# Side-chain swaps in an antibody Fv designed against CheY

The target was chemotaxis protein CheY from Treponema pallidum: MISKQDFPTINDRVPAGQKPNGAPYRVLVVDDSMFVSKQIGQILTSEGYEVADTAVDGVDGVEKYKAMSPGVDLVTMDITMPKMDGITALEKILEFDKNAKVVIISALGKEELVKKALLLGAKNYIVKPLDRKKVLERIASVLK

The starting Fv, numbered sequentially along each chain, was: VH: EVTLKESGPALVKPTQTLTLTCTFSGFSLTTNGVGVGWIRQPPGKALEWLANIYSDGSKYYNPSLKNRLTISKDTSKNQVVLTMTNMDPVDTATYYCARVTRIGNDVWGQGTMVTVSS VL: DIQMTQSPSSLSASVGDRVTITCLASEDIGIYLAWYQQKPGKAPKLLIYAADLLESGVPSRFSGSGSGTDYTLTISSLQPEDFATYYCQQYLLPPLTFGGGTKVEIK

This is the structural model for those sequences.
Amino acid sequence: MISKQDFPTINDRVPAGQKPNGAPYRVLVVDDSMFVSKQIGQILTSEGYEVADTAVDGVDGVEKYKAMSPGVDLVTMDITMPKMDGITALEKILEFDKNAKVVIISALGKEELVKKALLLGAKNYIVKPLDRKKVLERIASVLK
Amino acid sequence: EVTLKESGPALVKPTQTLTLTCTFSGFSLTTNGVGVGWIRQPPGKALEWLANIYSDGSKYYNPSLKNRLTISKDTSKNQVVLTMTNMDPVDTATYYCARVTRIGNDVWGQGTMVTVSS
Amino acid sequence: DIQMTQSPSSLSASVGDRVTITCLASEDIGIYLAWYQQKPGKAPKLLIYAADLLESGVPSRFSGSGSGTDYTLTISSLQPEDFATYYCQQYLLPPLTFGGGTKVEIK
């Protein structure tokens, strides 16, 4: 459950990746595919987000989140990765920071894993193949 | 297997206080993000949310029923109790308890019909 | 409070028809939209959560779509067991409001 807050209406157009103070939202991208990480990064930077770092597996992702906290506004987290999968990484990040905003990236056909992530506290999910409009909508929804 | 069951009186007189108990099994009210909620449905009408209680003890009430509702839990007994004061014939409904999760009300009890009449 | 306006309130359809039910939220609720099916005399059953994810055991003819404020439940080919009342619910913020329901009846 999330409480809402009214915002000033002086100017209702703000770049999706920009905080009210003008600084970019900072995103940690966790995915074992260099191609997917690059794709997500290009989508994010096209809308004013900052990619704070990328991580290649769940262990790397958890370590980088902790090292940069409280400097990460959102994490995109692939589910299937070597060493530590995205579900386990999600759990560990939430143990460290109960307010962490994690968006799960899932392959098609993995609905039960997406359900598990949502039950554990993931804030949203995106199904591959990545669609620019859908990615941006789902990430912006979490940061409102 | 997750189950919930409502128990309480079938008939209540106007002005009396209704006490309903939800007894559940297959899960514990200790998991973060998990709770139990109450929903009612007057005959032939829509569902109306009443209250939720979560594992962390936080409670939320339908403001249209303001100070009439109280929800509590006994984690060791796997029970949640709802009390509703000053019952009126318009409160005649089927009362459901349901598990609350971050994906909604995924498991519901069978419901218990409560008639409020002189 | 977040109001949920569901339409239509009832519809008549034949087996095999495509059925579409809409739910409109008074403010942005993101993915926090669920759909329930209720048969007469029975408790509601969760069909769809997170706006478009099917609960376990729900037939693939059911689908959900939408984001922001506009949401749709679609039954691609109506079956005899699908005649029921359907409710949407927002579960973003209390009060956790339901739509008014859509009764799907056999033609």

All structures and binding outcomes described here were predicted by computer, and none was measured in an experiment.

## Round 1: light-chain Leu93→Tyr

Light-chain Leu93, in CDR-L3, rested against Ile2 and Ser3 at the target's N-terminus. With tyrosine in its place, the design ranked slightly worse, and the starting sequence remained the incumbent, the best design so far. Tyr93 made no lasting contact with the target, so the swap probably gave up a little packing for nothing in return.

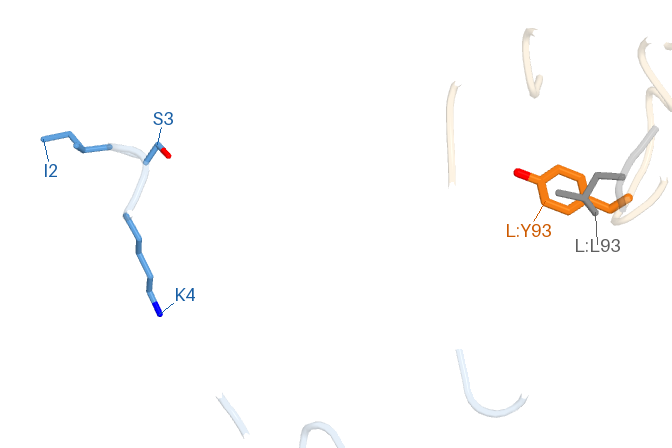
Light-chain Leu93→Tyr, with the old side chain in gray, the new one in orange, and target Ile2, Ser3 and Lys4 in blue. In every panel, a dashed line is a polar contact in that particular model; the text follows the consensus of the predictions, so the two can differ.

## Round 2: light-chain Tyr49→Asp

Aspartate replaced light-chain Tyr49, a framework residue that lay against Lys115 and Leu118 on a target helix. The predicted loss was large, and the swap was dropped. The complex could no longer be modelled with confidence, leaving no new contacts to interpret. A short, charged side chain was presumably a poor substitute for a ring that could cover leucine and the hydrocarbon stem of lysine.

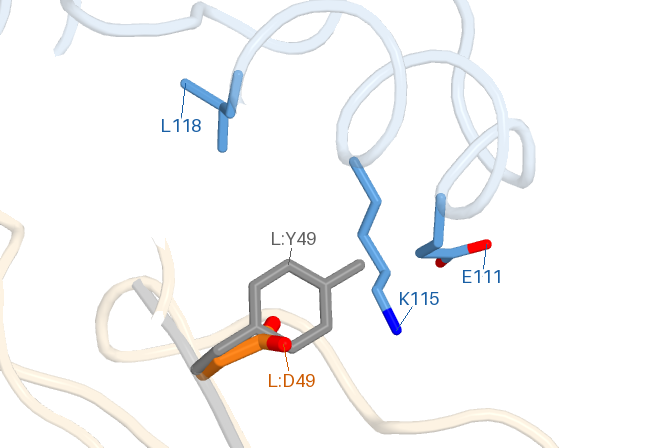
Light-chain Tyr49→Asp, shown with target Glu111, Lys115 and Leu118.

## Round 3: heavy-chain Thr101→Tyr

In CDR-H3, heavy-chain Thr101 touched target Leu119. The tyrosine variant came out far behind in the prediction, so threonine stayed. This variant had no reliable placement on the target either. One plausible reading is that the space beside Leu119 suited a small side chain and could not hold an aromatic ring.

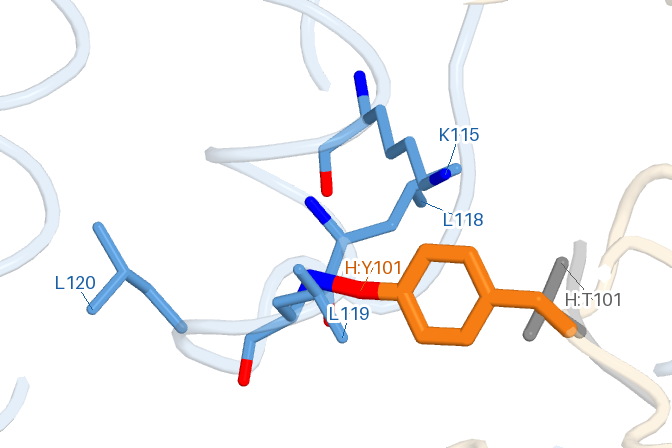
Heavy-chain Thr101→Tyr, with the old binder superimposed on the new pose beside target Lys115, Leu118, Leu119 and Leu120.

## Round 4: light-chain Leu92→Ile

Light-chain Leu92, in CDR-L3, held target Ile2 through both packing and a hydrogen bond between their backbones. Swapping it for isoleucine reduced predicted binding, and the incumbent stood.

Ile92 had no stable partner. Heavy-chain Arg102 also lost its packing against target Leu119 and its hydrogen bond to the backbone of target Leu120. Isoleucine branches closer to the backbone than leucine, which may have shifted the loop and the way the Fv sat.

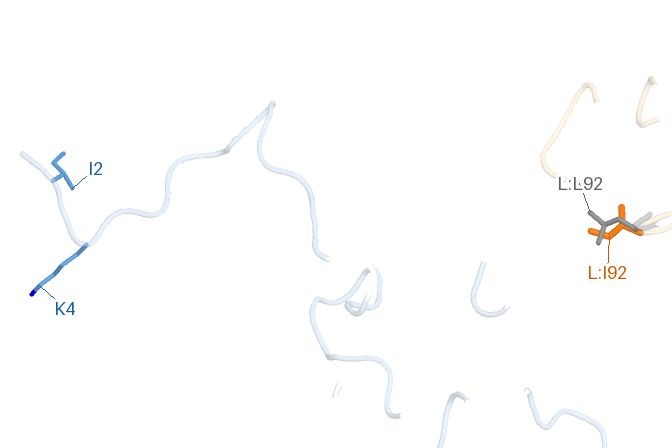
Light-chain Leu92→Ile, shown with target Ile2 and Lys4.

## Round 5: light-chain Leu92→Glu

The same light-chain Leu92, still paired with target Ile2, was next changed to glutamate. Predicted affinity was higher, and this design became the incumbent.

Glu92 gave up Ile2 and formed a salt bridge with Lys144, the target's last residue. Both swaps at this position had lost Ile2, but only glutamate found another partner, which suggests that the charge pair more than repaid the loss.

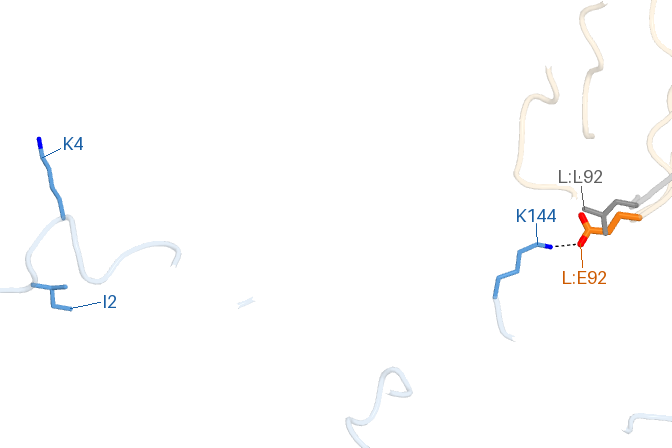
Light-chain Leu92→Glu, shown with target Ile2, Lys4 and Lys144.

## Round 6: light-chain Asp28→Trp

Light-chain Asp28, in CDR-L1, had formed a salt bridge with target Lys144 at the start and now simply leaned against it. Tryptophan here ranked worse and was not kept.

Trp28 lay against target Ser141 and Lys144, but the salt bridge from light-chain Glu92 disappeared, as did the hydrogen bond from heavy-chain Arg102 to target Leu120. The bulky ring seems to have gained its packing at the expense of a more useful charge pair.

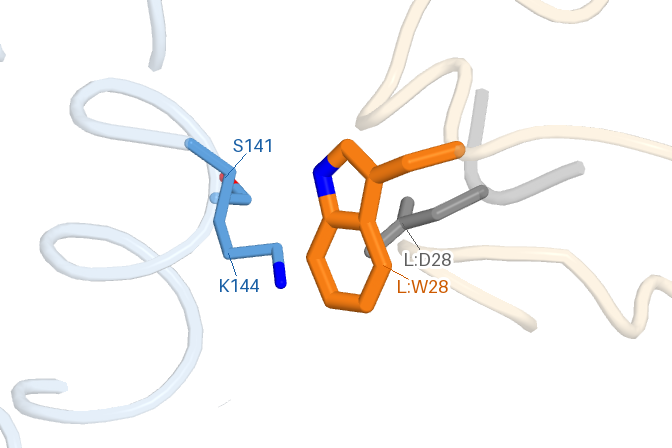
Light-chain Asp28→Trp, shown with target Ser141 and Lys144.

## Round 7: light-chain Tyr32→Asp

In the incumbent, light-chain Tyr32 of CDR-L1 only grazed target Lys123. Replacing it with aspartate left predicted binding essentially unchanged, and tyrosine was retained.

Asp32 did not engage the target steadily. Elsewhere, heavy-chain Ile103 gained contact with target Lys115, and light-chain Ile31 with target Arg138, while heavy-chain Arg102 lost its hydrogen bond to target Leu120. These shifts may have cancelled out, or each may have mattered little.

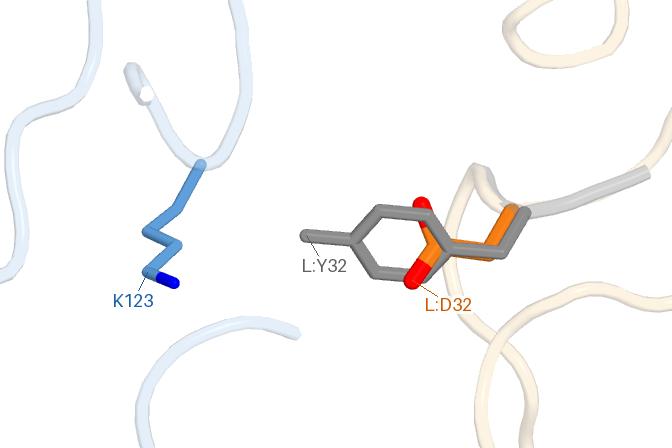
Light-chain Tyr32→Asp, shown with target Lys123.

## Round 8: heavy-chain Arg102→Asn

Heavy-chain Arg102, in CDR-H3, hydrogen-bonded to the backbone of target Leu119 and Leu120 and lay along both residues and Gly121. An asparagine there came out behind in the prediction, so arginine stayed.

Asn102 bonded to the backbone of target Leu118 and Leu119, and heavy-chain Ile103 picked up target Lys115, but arginine's packing was gone. The end of a helix exposes backbone carbonyls, and a long, positive side chain probably served them better than a short, neutral one.

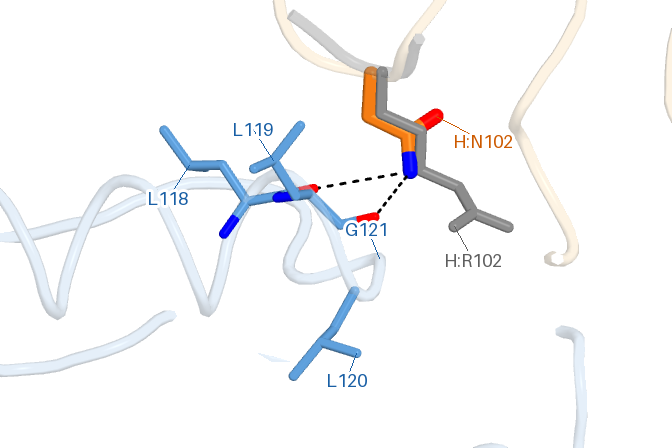
Heavy-chain Arg102→Asn, shown with target Leu118, Leu119, Leu120 and Gly121.

## Round 9: light-chain Tyr49→Phe

This swap removed only the hydroxyl from light-chain Tyr49, whose side chain covered target Lys115 and Leu118. The design ranked about level with the incumbent and was not adopted.

Phe49 kept Lys115 but not Leu118, and heavy-chain Arg102 lost its hydrogen bond to target Leu120. Set beside the large predicted loss with aspartate, this suggested that the ring mattered much more than the hydroxyl.

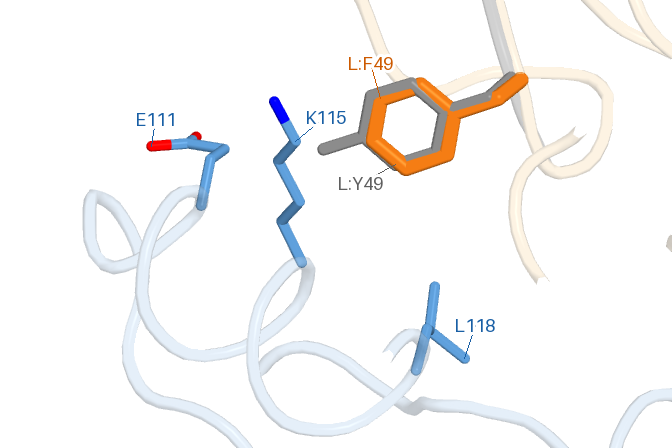
Light-chain Tyr49→Phe, shown with target Glu111, Lys115 and Leu118.

## Round 10: light-chain Ile31→Leu

Leucine took the place of light-chain Ile31, a CDR-L1 residue that sat against Asn124 on a target strand. There was no clear predicted gain or loss, and isoleucine remained.

Leu31 still touched Asn124, so either isomer apparently fitted. Packing lapsed between heavy-chain Arg102 and target Leu120, and between light-chain Asp28 and target Lys144, at no evident cost.

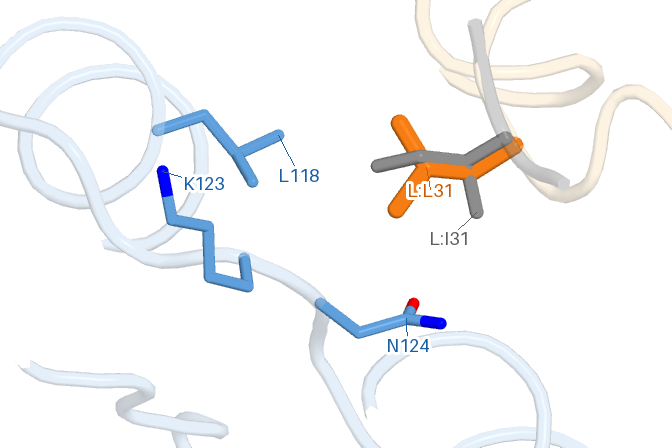
Light-chain Ile31→Leu, shown with target Leu118, Lys123 and Asn124.

## Round 11: light-chain Glu92→Tyr

Light-chain Glu92, the salt-bridge partner of target Lys144, was swapped for tyrosine. Predicted affinity was lower, and glutamate was kept.

Tyr92 merely brushed the lysine, and a new contact between heavy-chain Ile103 and target Lys115 did not make up the difference. Glutamate had now outranked leucine, isoleucine and tyrosine, pointing to negative charge as its likely advantage.

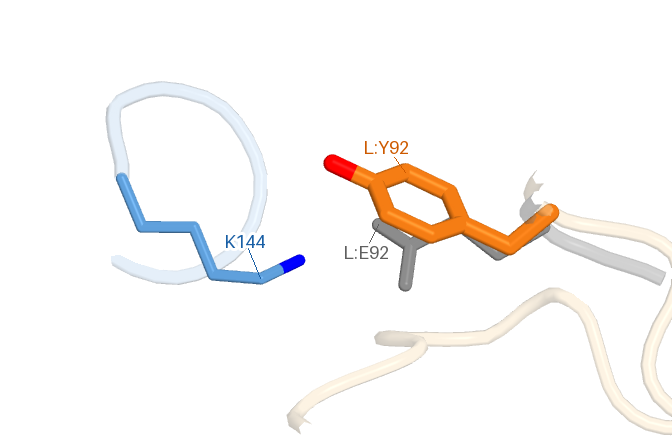
Light-chain Glu92→Tyr, shown with target Lys144.

## Round 12: heavy-chain Asn32→Asp

Heavy-chain Asn32, in CDR-H1, had no persistent contact with the target. Changing it to aspartate brought a slight predicted gain, and the swap joined light-chain Glu92 in the incumbent. Asp32 had no steady partner either, so the contacts did not explain the result.

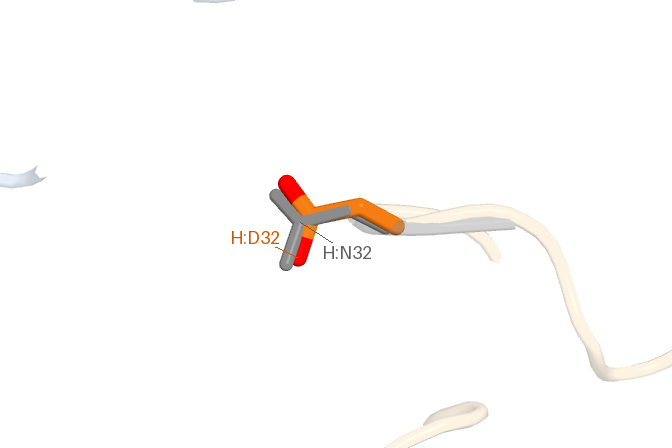
Heavy-chain Asn32→Asp, with no target residue near enough to be drawn.

## Round 13: heavy-chain Tyr60→His

Histidine replaced heavy-chain Tyr60 in CDR-H2, which had touched target Met1 in the starting design but no longer held any stable contact. The variant came out slightly ahead in the prediction and became the incumbent. His60 likewise lacked a lasting contact, leaving the cause of this small gain unclear.

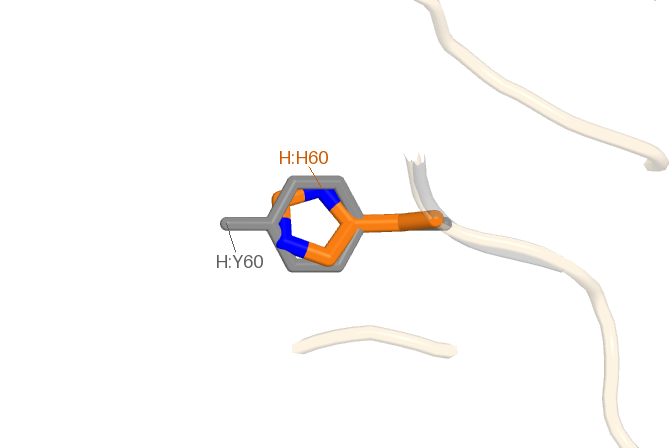
Heavy-chain Tyr60→His, with no target residue close enough to show.

## Round 14: heavy-chain Arg102→Ile

Heavy-chain Arg102 still bonded to the backbone of target Leu119 and Leu120, and rested on Leu119 and Gly121. With isoleucine there, predicted binding was sharply reduced, and the incumbent stood.

No trustworthy model of the complex emerged. Isoleucine's side chain cannot donate hydrogen bonds, which may explain why it cost more than asparagine, a residue that had still bonded to the target backbone.

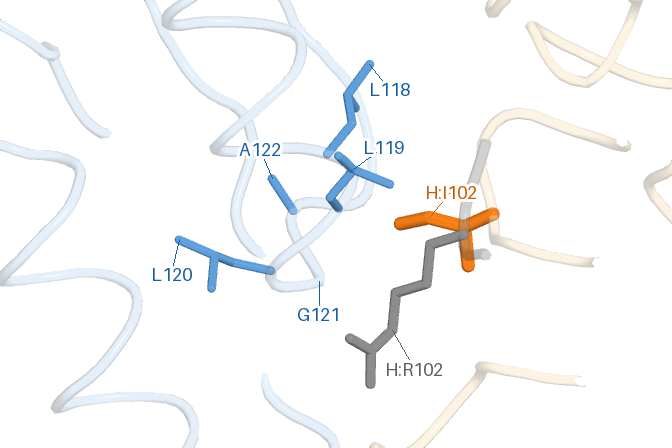
Heavy-chain Arg102→Ile, shown with target Leu118, Leu119, Leu120, Gly121 and Ala122.

## The final design

The best design was the incumbent from round 13, carrying light-chain Leu92→Glu, heavy-chain Asn32→Asp and heavy-chain Tyr60→His. It ranked far better than the start, and its interface was predicted with confidence.

Its sequence was: VH: EVTLKESGPALVKPTQTLTLTCTFSGFSLTTDGVGVGWIRQPPGKALEWLANIYSDGSKHYNPSLKNRLTISKDTSKNQVVLTMTNMDPVDTATYYCARVTRIGNDVWGQGTMVTVSS VL: DIQMTQSPSSLSASVGDRVTITCLASEDIGIYLAWYQQKPGKAPKLLIYAADLLESGVPSRFSGSGSGTDYTLTISSLQPEDFATYYCQQYELPPLTFGGGTKVEIK

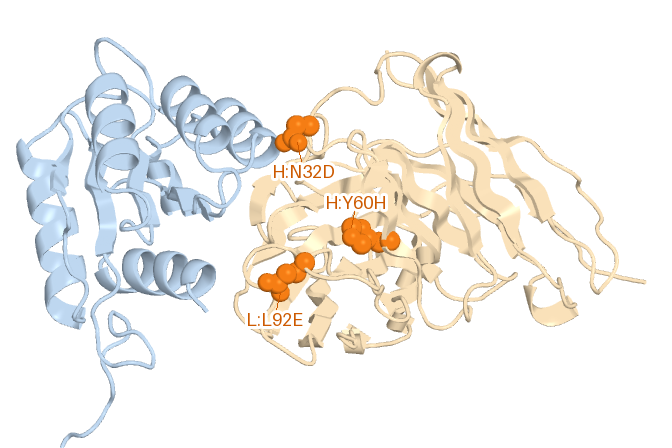
The whole final complex, with the target in pale blue, the binder in pale orange and the side chains that differ from the start as orange spheres.

## What this target wants from a binder

The predictions favored a binder seated on the target helix that ends at Leu120, with support from the neighboring strand and the C-terminal region. The starting contacts with the target's N-terminus were absent from the final model.

On the heavy chain, CDR-H3 carried the interface. Position 102 did best with arginine, a long, positive hydrogen-bond donor facing the helix backbone. It was flanked by small Thr101 against target Leu119 and by Ile103 against target Lys115 and Leu119.

On the light chain, the predictions favored an aromatic ring at 49 over target Lys115 and glutamate at 92 facing target Lys144. Aspartate outranked tryptophan at 28, and either isoleucine or leucine served at 31. In CDR-L2, Asp52 paired with target Arg138 and Tyr125, Leu53 touched Tyr125, Glu55 paired with target Lys115, and Ser56 bonded to target Glu112. These four, like heavy-chain Ile103, were never swapped, so their importance remained untested.

The largest predicted losses came from replacing the light-chain 49 ring with an acid, putting a bulky ring at heavy-chain 101, and making heavy-chain 102 nonpolar. The predictions also disfavored swaps that broke the salt bridge between light-chain Glu92 and target Lys144, even when they added packing.